Student: How does a binder grip a surface where charged side chains sit right beside greasy ones? The target is a tautomerase cis-CaaD-like domain-containing protein from Gammaproteobacteria.

Target sequence: MPTYIVYHAENAFTAAEKKSLAKNIINAHTSVTGAQRLFGQVMFRELKSEDWYLAGEEIDRPFVFLFAYVRAGRDVESKHELIRELNKVLVEAASVVPERAWVSLSEIPAENLMEYGQILPNPGHESEWLAGLPQAIKEAIFANSGEVIN

Starting binder, a 78-residue minibinder: SNLADLSPESRQQAENLLPDILVTYGIFYELAKQRNPGDPEKIAKVFAAIDEGRAEDMELYRQRVERLRERDARRAAQ

The two are predicted to dock like this:
Amino acid sequence: MPTYIVYHAENAFTAAEKKSLAKNIINAHTSVTGAQRLFGQVMFRELKSEDWYLAGEEIDRPFVFLFAYVRAGRDVESKHELIRELNKVLVEAASVVPERAWVSLSEIPAENLMEYGQILPNPGHESEWLAGLPQAIKEAIFANSGEVIN
Amino acid sequence: SNLADLSPESRQQAENLLPDILVTYGIFYELAKQRNPGDPEKIAKVFAAIDEGRAEDMELYRQRVERLRERDARRAAQ
């Protein structure tokens, strides 16, 4: 957690652009919230023109829509700051006007989330939780972090 | 770094973040050694990659502290 889902048109992003956008989304999240990059995930979902409508009409201009799922407990100012920063990241990545980069923020209580087989801690309790993880889970996190050289 | 000018709330939030970085990278250095026994060249290579990740996280931490300072200023202006 966080989990981000980027909905976009067919061929809106190359693979390299997706990699860059995924990194920039997580960096924006971490810079605004302080949450570590290790648990940030980004998924991309492509929509055909016949599958995406606004006001009853097929979208005929570039749009990008980010669903943002975050742990509950942050104040409204921090959430608005995050939404605005994510809009900026999308605008740059998709070359769209700000009005066509939409962001939805959903909060999930940490106790309703399981990652690496572990119920998540509330924001601000990460260090105790990390230190207390089973050794096999610490190894799985390390393997997924990108600091491992094969 | 310098948290003295933050509000009590913002200072606590910043102070909660630094131990997460220290614990995470401590775990990573230890695992790098455990996974590459007897291979000091590989350990050094993985340590260098870990150092780069830590530097990135420290920069994001600095950015968070600055955002908290900006938030304090906005709240005081109300």

Tutor: Burying a charge costs water, so it helps to offer each one a partner while covering the nonpolar patches. Here the binder's first helix lies along the target's Gln36 and its Ser127 to Ser145 stretch, while the second faces target residues Lys23 to Arg37 and an acidic patch from Asp75 to Glu85. Every structure and outcome we discuss is a computed prediction, with no binding measured.

Student: What happens when the binder gets Leu17→Met and Gly53→Ser?

Tutor: Predicted affinity increases greatly, and both mutations enter the running best. Met17, in the first helix, rests on target Gly34 as leucine did. Ser53, in the second, keeps glycine's backbone hydrogen bond to target Arg37 and adds another through its hydroxyl. That extra bond is a plausible cause, but neither mutation is tested alone.

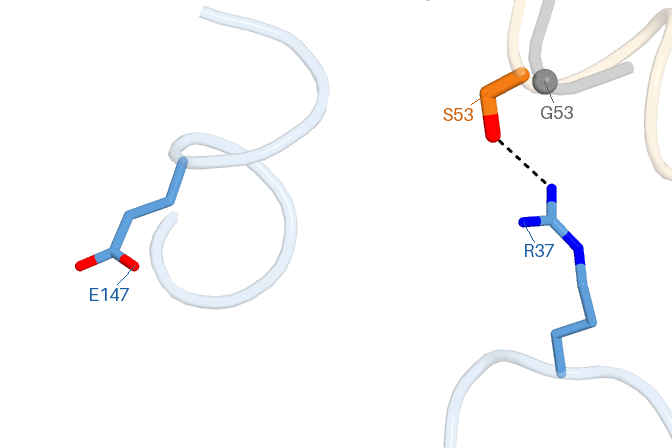
Gly53→Ser beside target Arg37 and Glu147, with the old side chain gray, the new one orange and target residues blue. These views use one predicted model apiece and draw its polar contacts as dashes; the text goes by what most predictions agree on, which may be fewer bonds.

Student: What about Phe28→Leu, in the first helix?

Tutor: Predicted affinity is about unchanged, so Phe28 stays. Its ring touches target Leu38, Ile141, Phe142, Ser145 and Ile149, whereas leucine reaches only Phe142 and Ile149. A smaller hydrophobic side chain apparently covers enough of this patch.

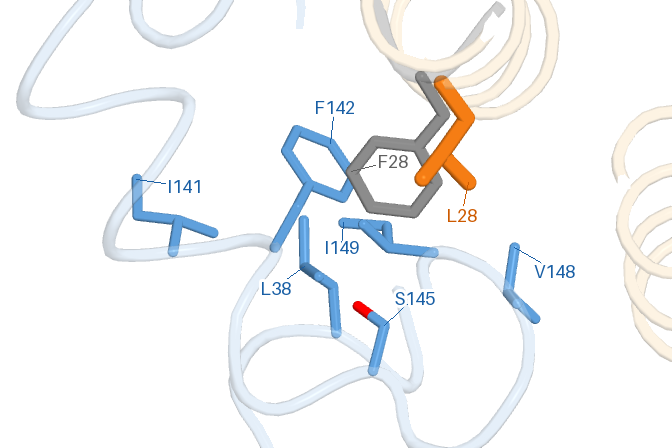
Phe28→Leu among target Leu38, Ile141, Phe142, Ser145 and Ile149.

Student: And Arg67→His, in the second helix?

Tutor: The modelled interaction gets weaker. Arginine hydrogen-bonds to target Ser31, lies against Val32 and forms a salt bridge with Glu85. Histidine keeps Val32 and hydrogen-bonds to Glu81, but loses Ser31 and Glu85. Shorter and mostly neutral, it probably suits this acidic patch less well.

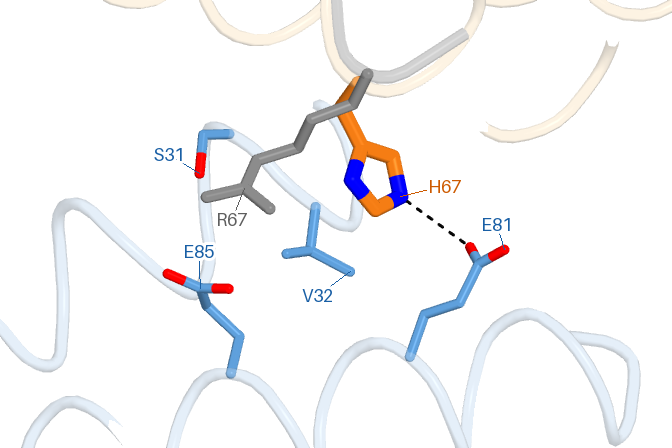
Arg67→His near target Ser31, Val32, Glu81 and Glu85.

Student: How do Asp20→Tyr and Arg71→Lys fare together?

Tutor: They roughly tie with the running best and are not kept. Tyr20 removes a negative charge near target Glu126 and reaches Leu130, but gives up a hydrogen bond to the Ser127 backbone. Lys71 still touches target Glu77, adding a salt bridge to Asp75 and a hydrogen bond to Ser78. New contacts need not bring a net gain.

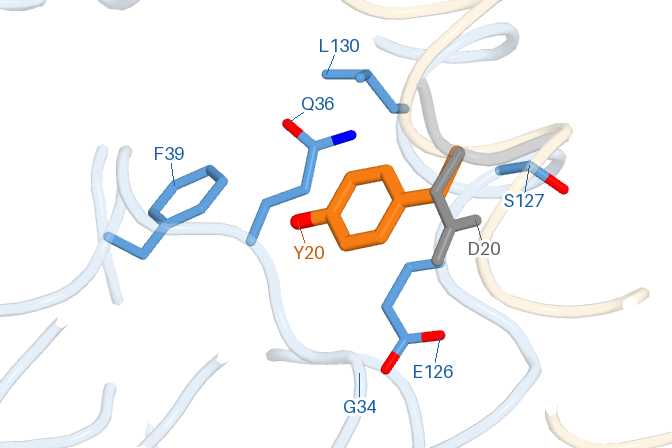
Asp20→Tyr with target Gln36, Glu126, Ser127 and Leu130.

Student: What comes of Val46→Tyr with Arg64→Glu?

Tutor: Predicted affinity is far lower. Val46 only grazes target Ile149, while Arg64 lies across target Ser31 to Gly34 and hydrogen-bonds to the Val32 backbone. The variant cannot be placed reliably, so its contacts are unknown. Glutamate may suit that stretch poorly, or tyrosine may crowd its neighbors.

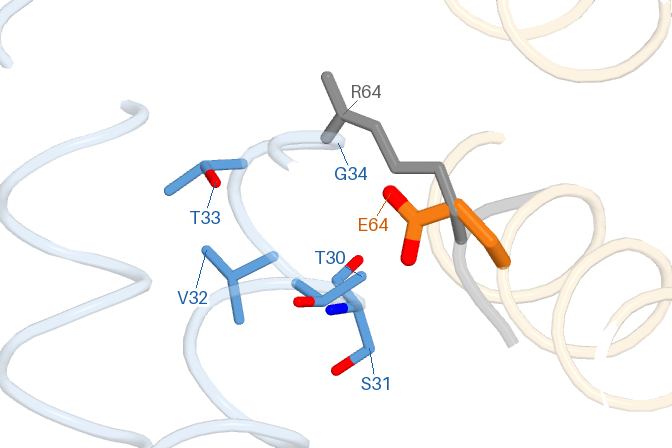
Arg64→Glu, laid onto the earlier design's pose, beside target Thr30 to Gly34.

Student: Suppose we take Asp20→Asn and Arg35→Lys.

Tutor: The modelled interaction stays about as strong, and neither is adopted. Asn20 retains the bonds to target Gln36 and Ser127, and replaces the like-charge pairing with Glu126 by a hydrogen bond. Lys35 touches target Glu139 as well as the Phe142 that arginine covers. Relieving that repulsion appears to matter little.

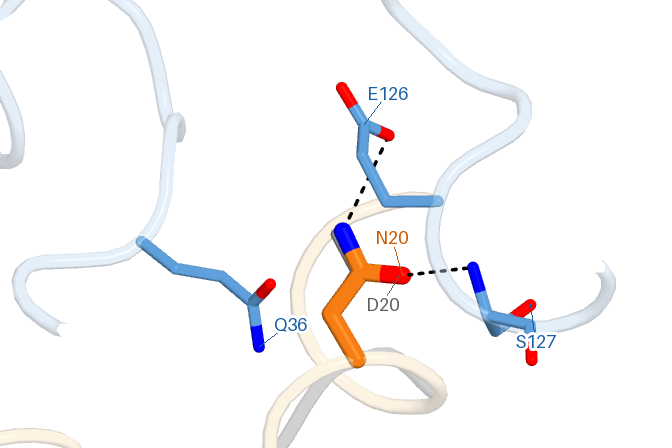
Asp20→Asn beside target Gln36, Glu126 and Ser127.

Student: What do Asp57→Ser and Arg64→Gln do?

Tutor: The pair is predicted to diminish binding sharply. Ser57 offers target Arg37 a hydrogen bond in place of a salt bridge. Gln64 touches only target Ser31 and Gly34, leaving Val32 and Thr33. Either loss could matter, though both large drops so far put a shorter polar residue at binder position 64.

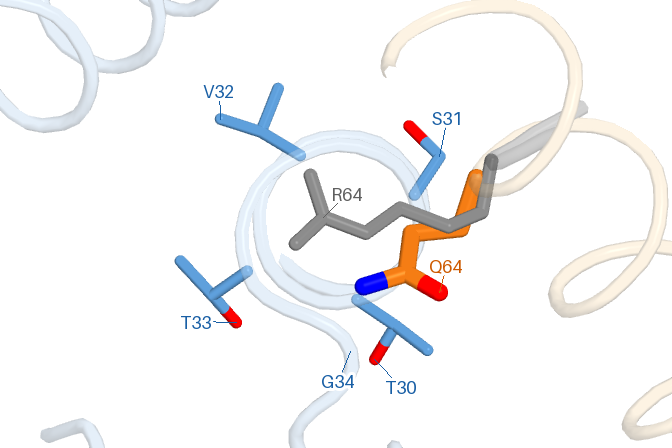
Arg64→Gln against target Thr30 to Gly34.

Student: Back in the first helix, what about Ile27→Leu and Leu31→Ala?

Tutor: Predicted affinity decreases. Leu27 keeps target Leu130 but lets go of Lys138. Ala31 keeps target Phe142 but cannot reach Lys138 or Glu139. The carbon stems of charged residues are packing surfaces too, and uncovering them is a likely cost, though the two mutations cannot be separated.

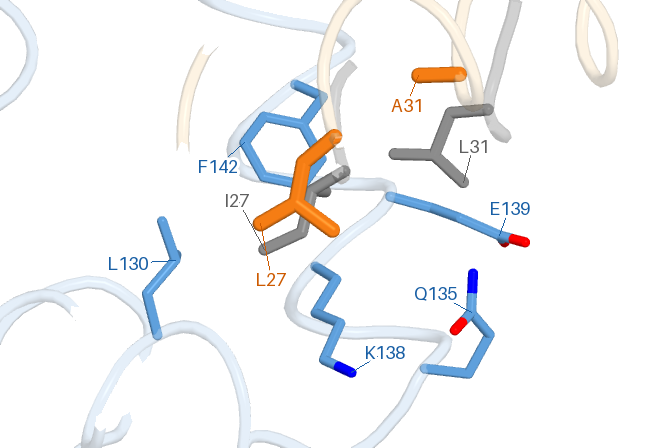
Leu31→Ala and Ile27→Leu near target Leu130, Lys138, Glu139 and Phe142.

Student: How does Met17→Tyr with Glu56→Gln turn out?

Tutor: It is inferior by the score. Tyr17 touches target Thr30 in addition to Gly34. Gln56, in the second helix, still lies against target Arg37, but glutamate's salt bridges to Lys23 and Arg37 are gone. This round alone cannot say which mutation is responsible.

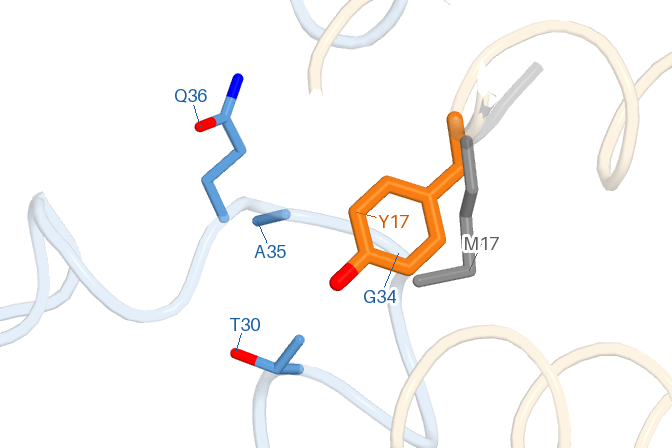
Met17→Tyr beside target Thr30, Gly34, Ala35 and Gln36.

Student: And Glu56→Gln by itself?

Tutor: Predicted affinity holds about level, and Glu56 stays. The same two salt bridges disappear, so they seem dispensable, perhaps because water competes for those charges. That points to Tyr17, alone or in combination, as the previous round's problem, although its contacts don't show why.

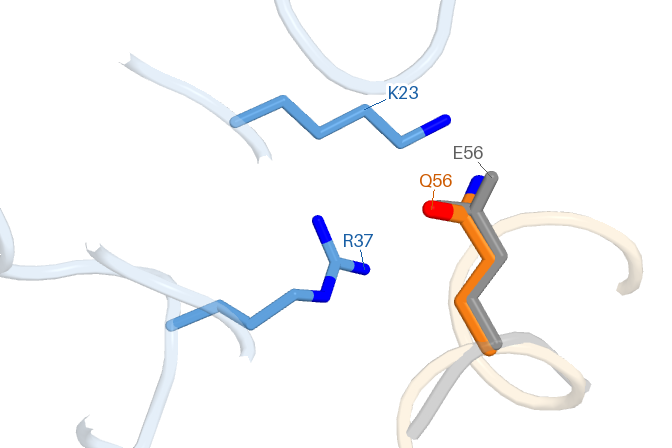
Glu56→Gln facing target Lys23 and Arg37.

Student: What does Leu31→Ile do?

Tutor: It is predicted to boost binding, and Ile31 joins the running best. Both side chains touch target Lys138, Glu139 and Phe142, so the contacts don't explain the gain. Isoleucine branches closer to the backbone and may simply fit more snugly.

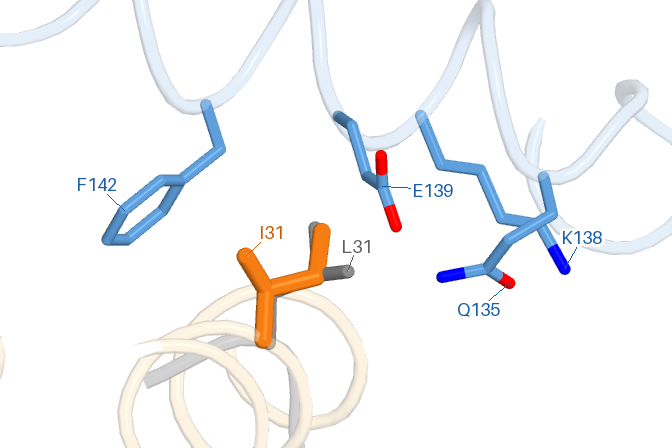
Leu31→Ile against target Gln135, Lys138, Glu139 and Phe142.

Student: What if Glu56→Gln comes with Arg71→Ala?

Tutor: The predicted affinity is lower. Gln56 again gives up its salt bridges. Ala71 loses touch with target Glu77, and the binder's nearby Arg74 and Arg75 lose bridges to target Glu77 and Asp75. Since Gln56 alone made little difference earlier, Ala71 is the likelier cause. Lysine was tolerated there, suggesting a need for a long, positive side chain.

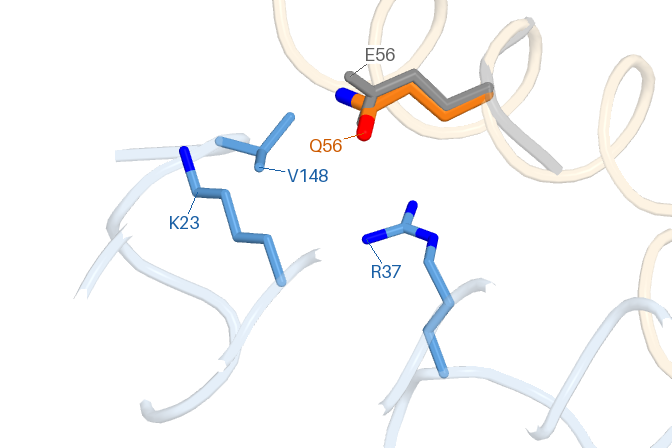
Glu56→Gln with target Lys23, Arg37 and Val148.

Student: How about Pro19→Lys and Arg64→Phe?

Tutor: The modelled interaction gets stronger, and both are carried forward. Lys19 settles against target Ser127, which proline hardly reached, and lysine generally suits a helix better. Phe64 gives up arginine's hydrogen bonds to the target backbone but covers Ser31 through Gly34. Broad coverage may matter more there than charge, which would fit the glutamine and glutamate results, but the credit belongs to the pair.

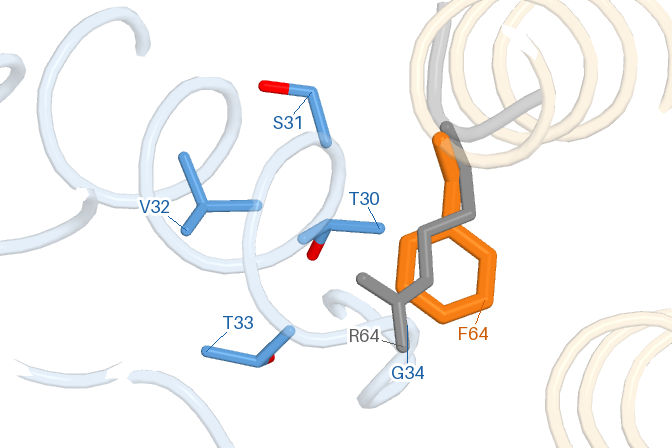
Arg64→Phe over target Thr30 to Gly34.

Student: What follows from Met17→Phe and Glu70→Arg?

Tutor: Predicted affinity hardly moves, so the running best stands. Phe17 spreads from target Gly34 onto Thr30 and Gln36, while binder Asp20 loses its backbone bond to Gln36. Arg70 removes a like charge near target Glu81 but finds no lasting partner.

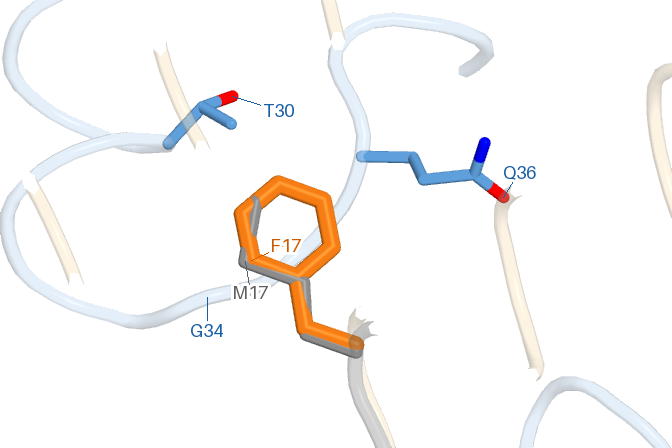
Met17→Phe beside target Thr30, Gly34 and Gln36.

Student: And Lys19→Tyr with Arg35→Trp?

Tutor: They are about equal to the running best by the score, and are set aside. Tyr19 touches target Ser127 as lysine does. Trp35 extends from target Phe142 to Glu139 and Ala143, while binder Arg71 loses its bridge to target Asp75. The larger rings bring no evident benefit.

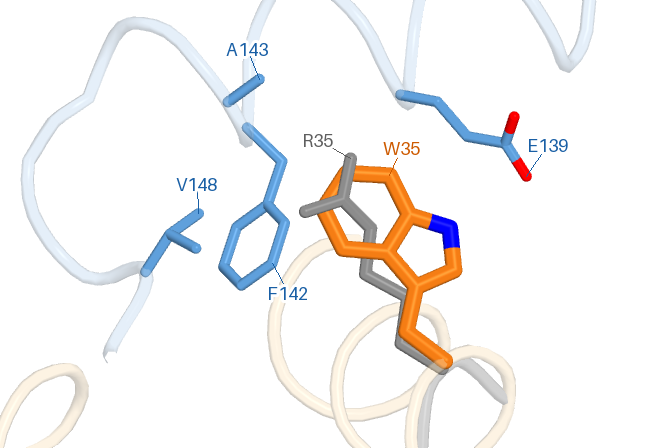
Arg35→Trp near target Glu139, Phe142, Ala143 and Val148.

Student: What is the effect of Tyr25→Val and Lys42→Val?

Tutor: There is essentially no change in predicted affinity, and neither is kept. Tyr25, in the first helix, only brushes target Arg37, and Lys42, in the second, only brushes target Asn150. Neither valine makes a stable contact, so there was probably little to lose.

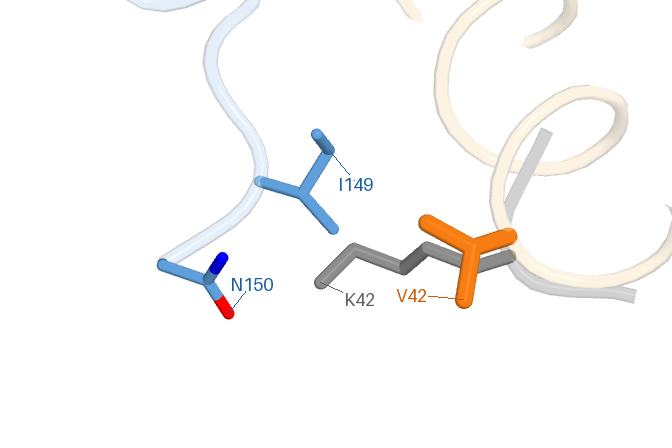
Lys42→Val near target Ile149 and Asn150.

Student: What about Met17→Phe with Lys19→Ser?

Tutor: The modelled interaction remains much the same, as does the running best. Phe17 again reaches target Thr30, Gly34 and Gln36, and Ser19 hydrogen-bonds to target Ser127 where lysine leaned on it. Since both pairs with Phe17 are neutral, ring size alone seems unlikely to explain the drop with Tyr17.

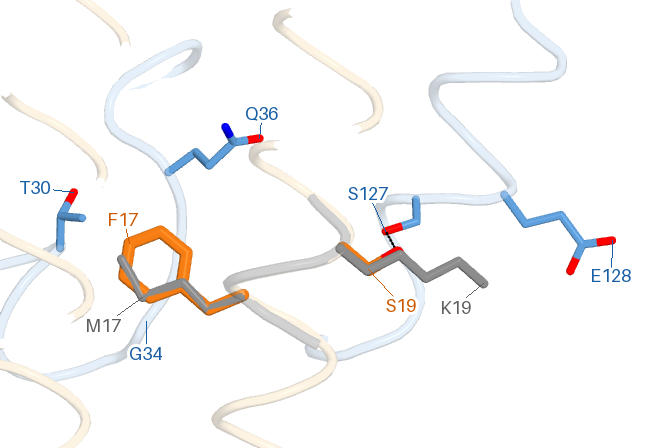
Met17→Phe and Lys19→Ser with target Thr30, Gly34, Gln36, Ser127 and Glu128.

Student: How do Phe28→Ala and Leu60→Phe compare?

Tutor: Predicted affinity decreases. Ala28 keeps target Phe142 but loses Ile141 and Ser145. Phe60, in the second helix, adds target Ser31 to leucine's contacts with Asn27, Thr30 and Arg37. Alanine may leave a hollow that leucine at position 28 could still fill, though a poorly fitting Phe60 is also possible.

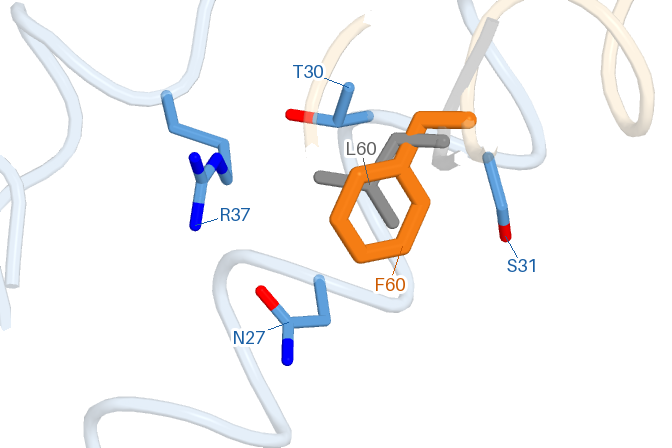
Leu60→Phe against target Asn27, Thr30, Ser31 and Arg37.

Student: And Ala32→Gly with Glu56→Tyr?

Tutor: Predicted affinity is about the same, so neither is retained. Binder position 32 scarcely meets target Phe142 either way. Tyr56 trades the salt bridges to target Lys23 and Arg37 for packing against Arg37 and Asn27, plus a hydrogen bond to Asn27. Again, the charge at 56 seems optional.

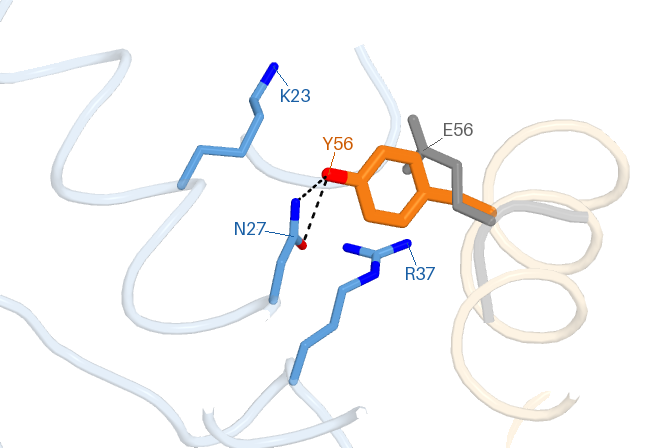
Glu56→Tyr beside target Lys23, Asn27 and Arg37.

Student: Which design comes out best overall?

Tutor: The one carrying Leu17→Met, Pro19→Lys, Leu31→Ile, Gly53→Ser and Arg64→Phe. Its predicted affinity is far higher than the starting binder's, and its interface is modelled with confidence.

Final sequence: SNLADLSPESRQQAENMLKDILVTYGIFYEIAKQRNPGDPEKIAKVFAAIDESRAEDMELYRQFVERLRERDARRAAQ

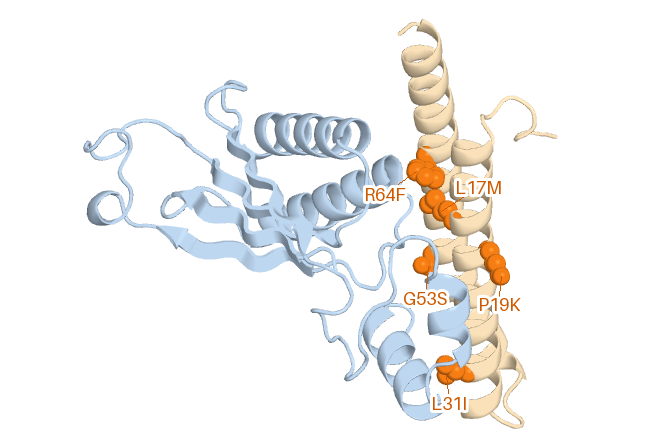
The whole final complex, with the target pale blue, the binder pale orange and side chains that differ from the start as orange spheres.

Student: So what does this target want from a binder?

Tutor: The predictions favor hydrophobic side chains at binder positions 27, 28 and 31, covering the target from Leu130 to Ser145. Isoleucine at 31 is the one gain traced to a single mutation, and either phenylalanine or leucine serves at 28.

On the second helix, they favor a broad side chain such as Phe64 over target Ser31 to Gly34, Ser53 and Asp57 beside target Arg37, and long positive residues at 67 and 71 facing the acidic patch. Met17 and Lys19 also belong to improved designs, while binder positions 19, 20, 35 and 56 accept varied chemistry.

They argue against histidine at 67 and, less certainly because these came in pairs, alanine at 28, 31 or 71, glutamate or glutamine at 64, and tyrosine at 17.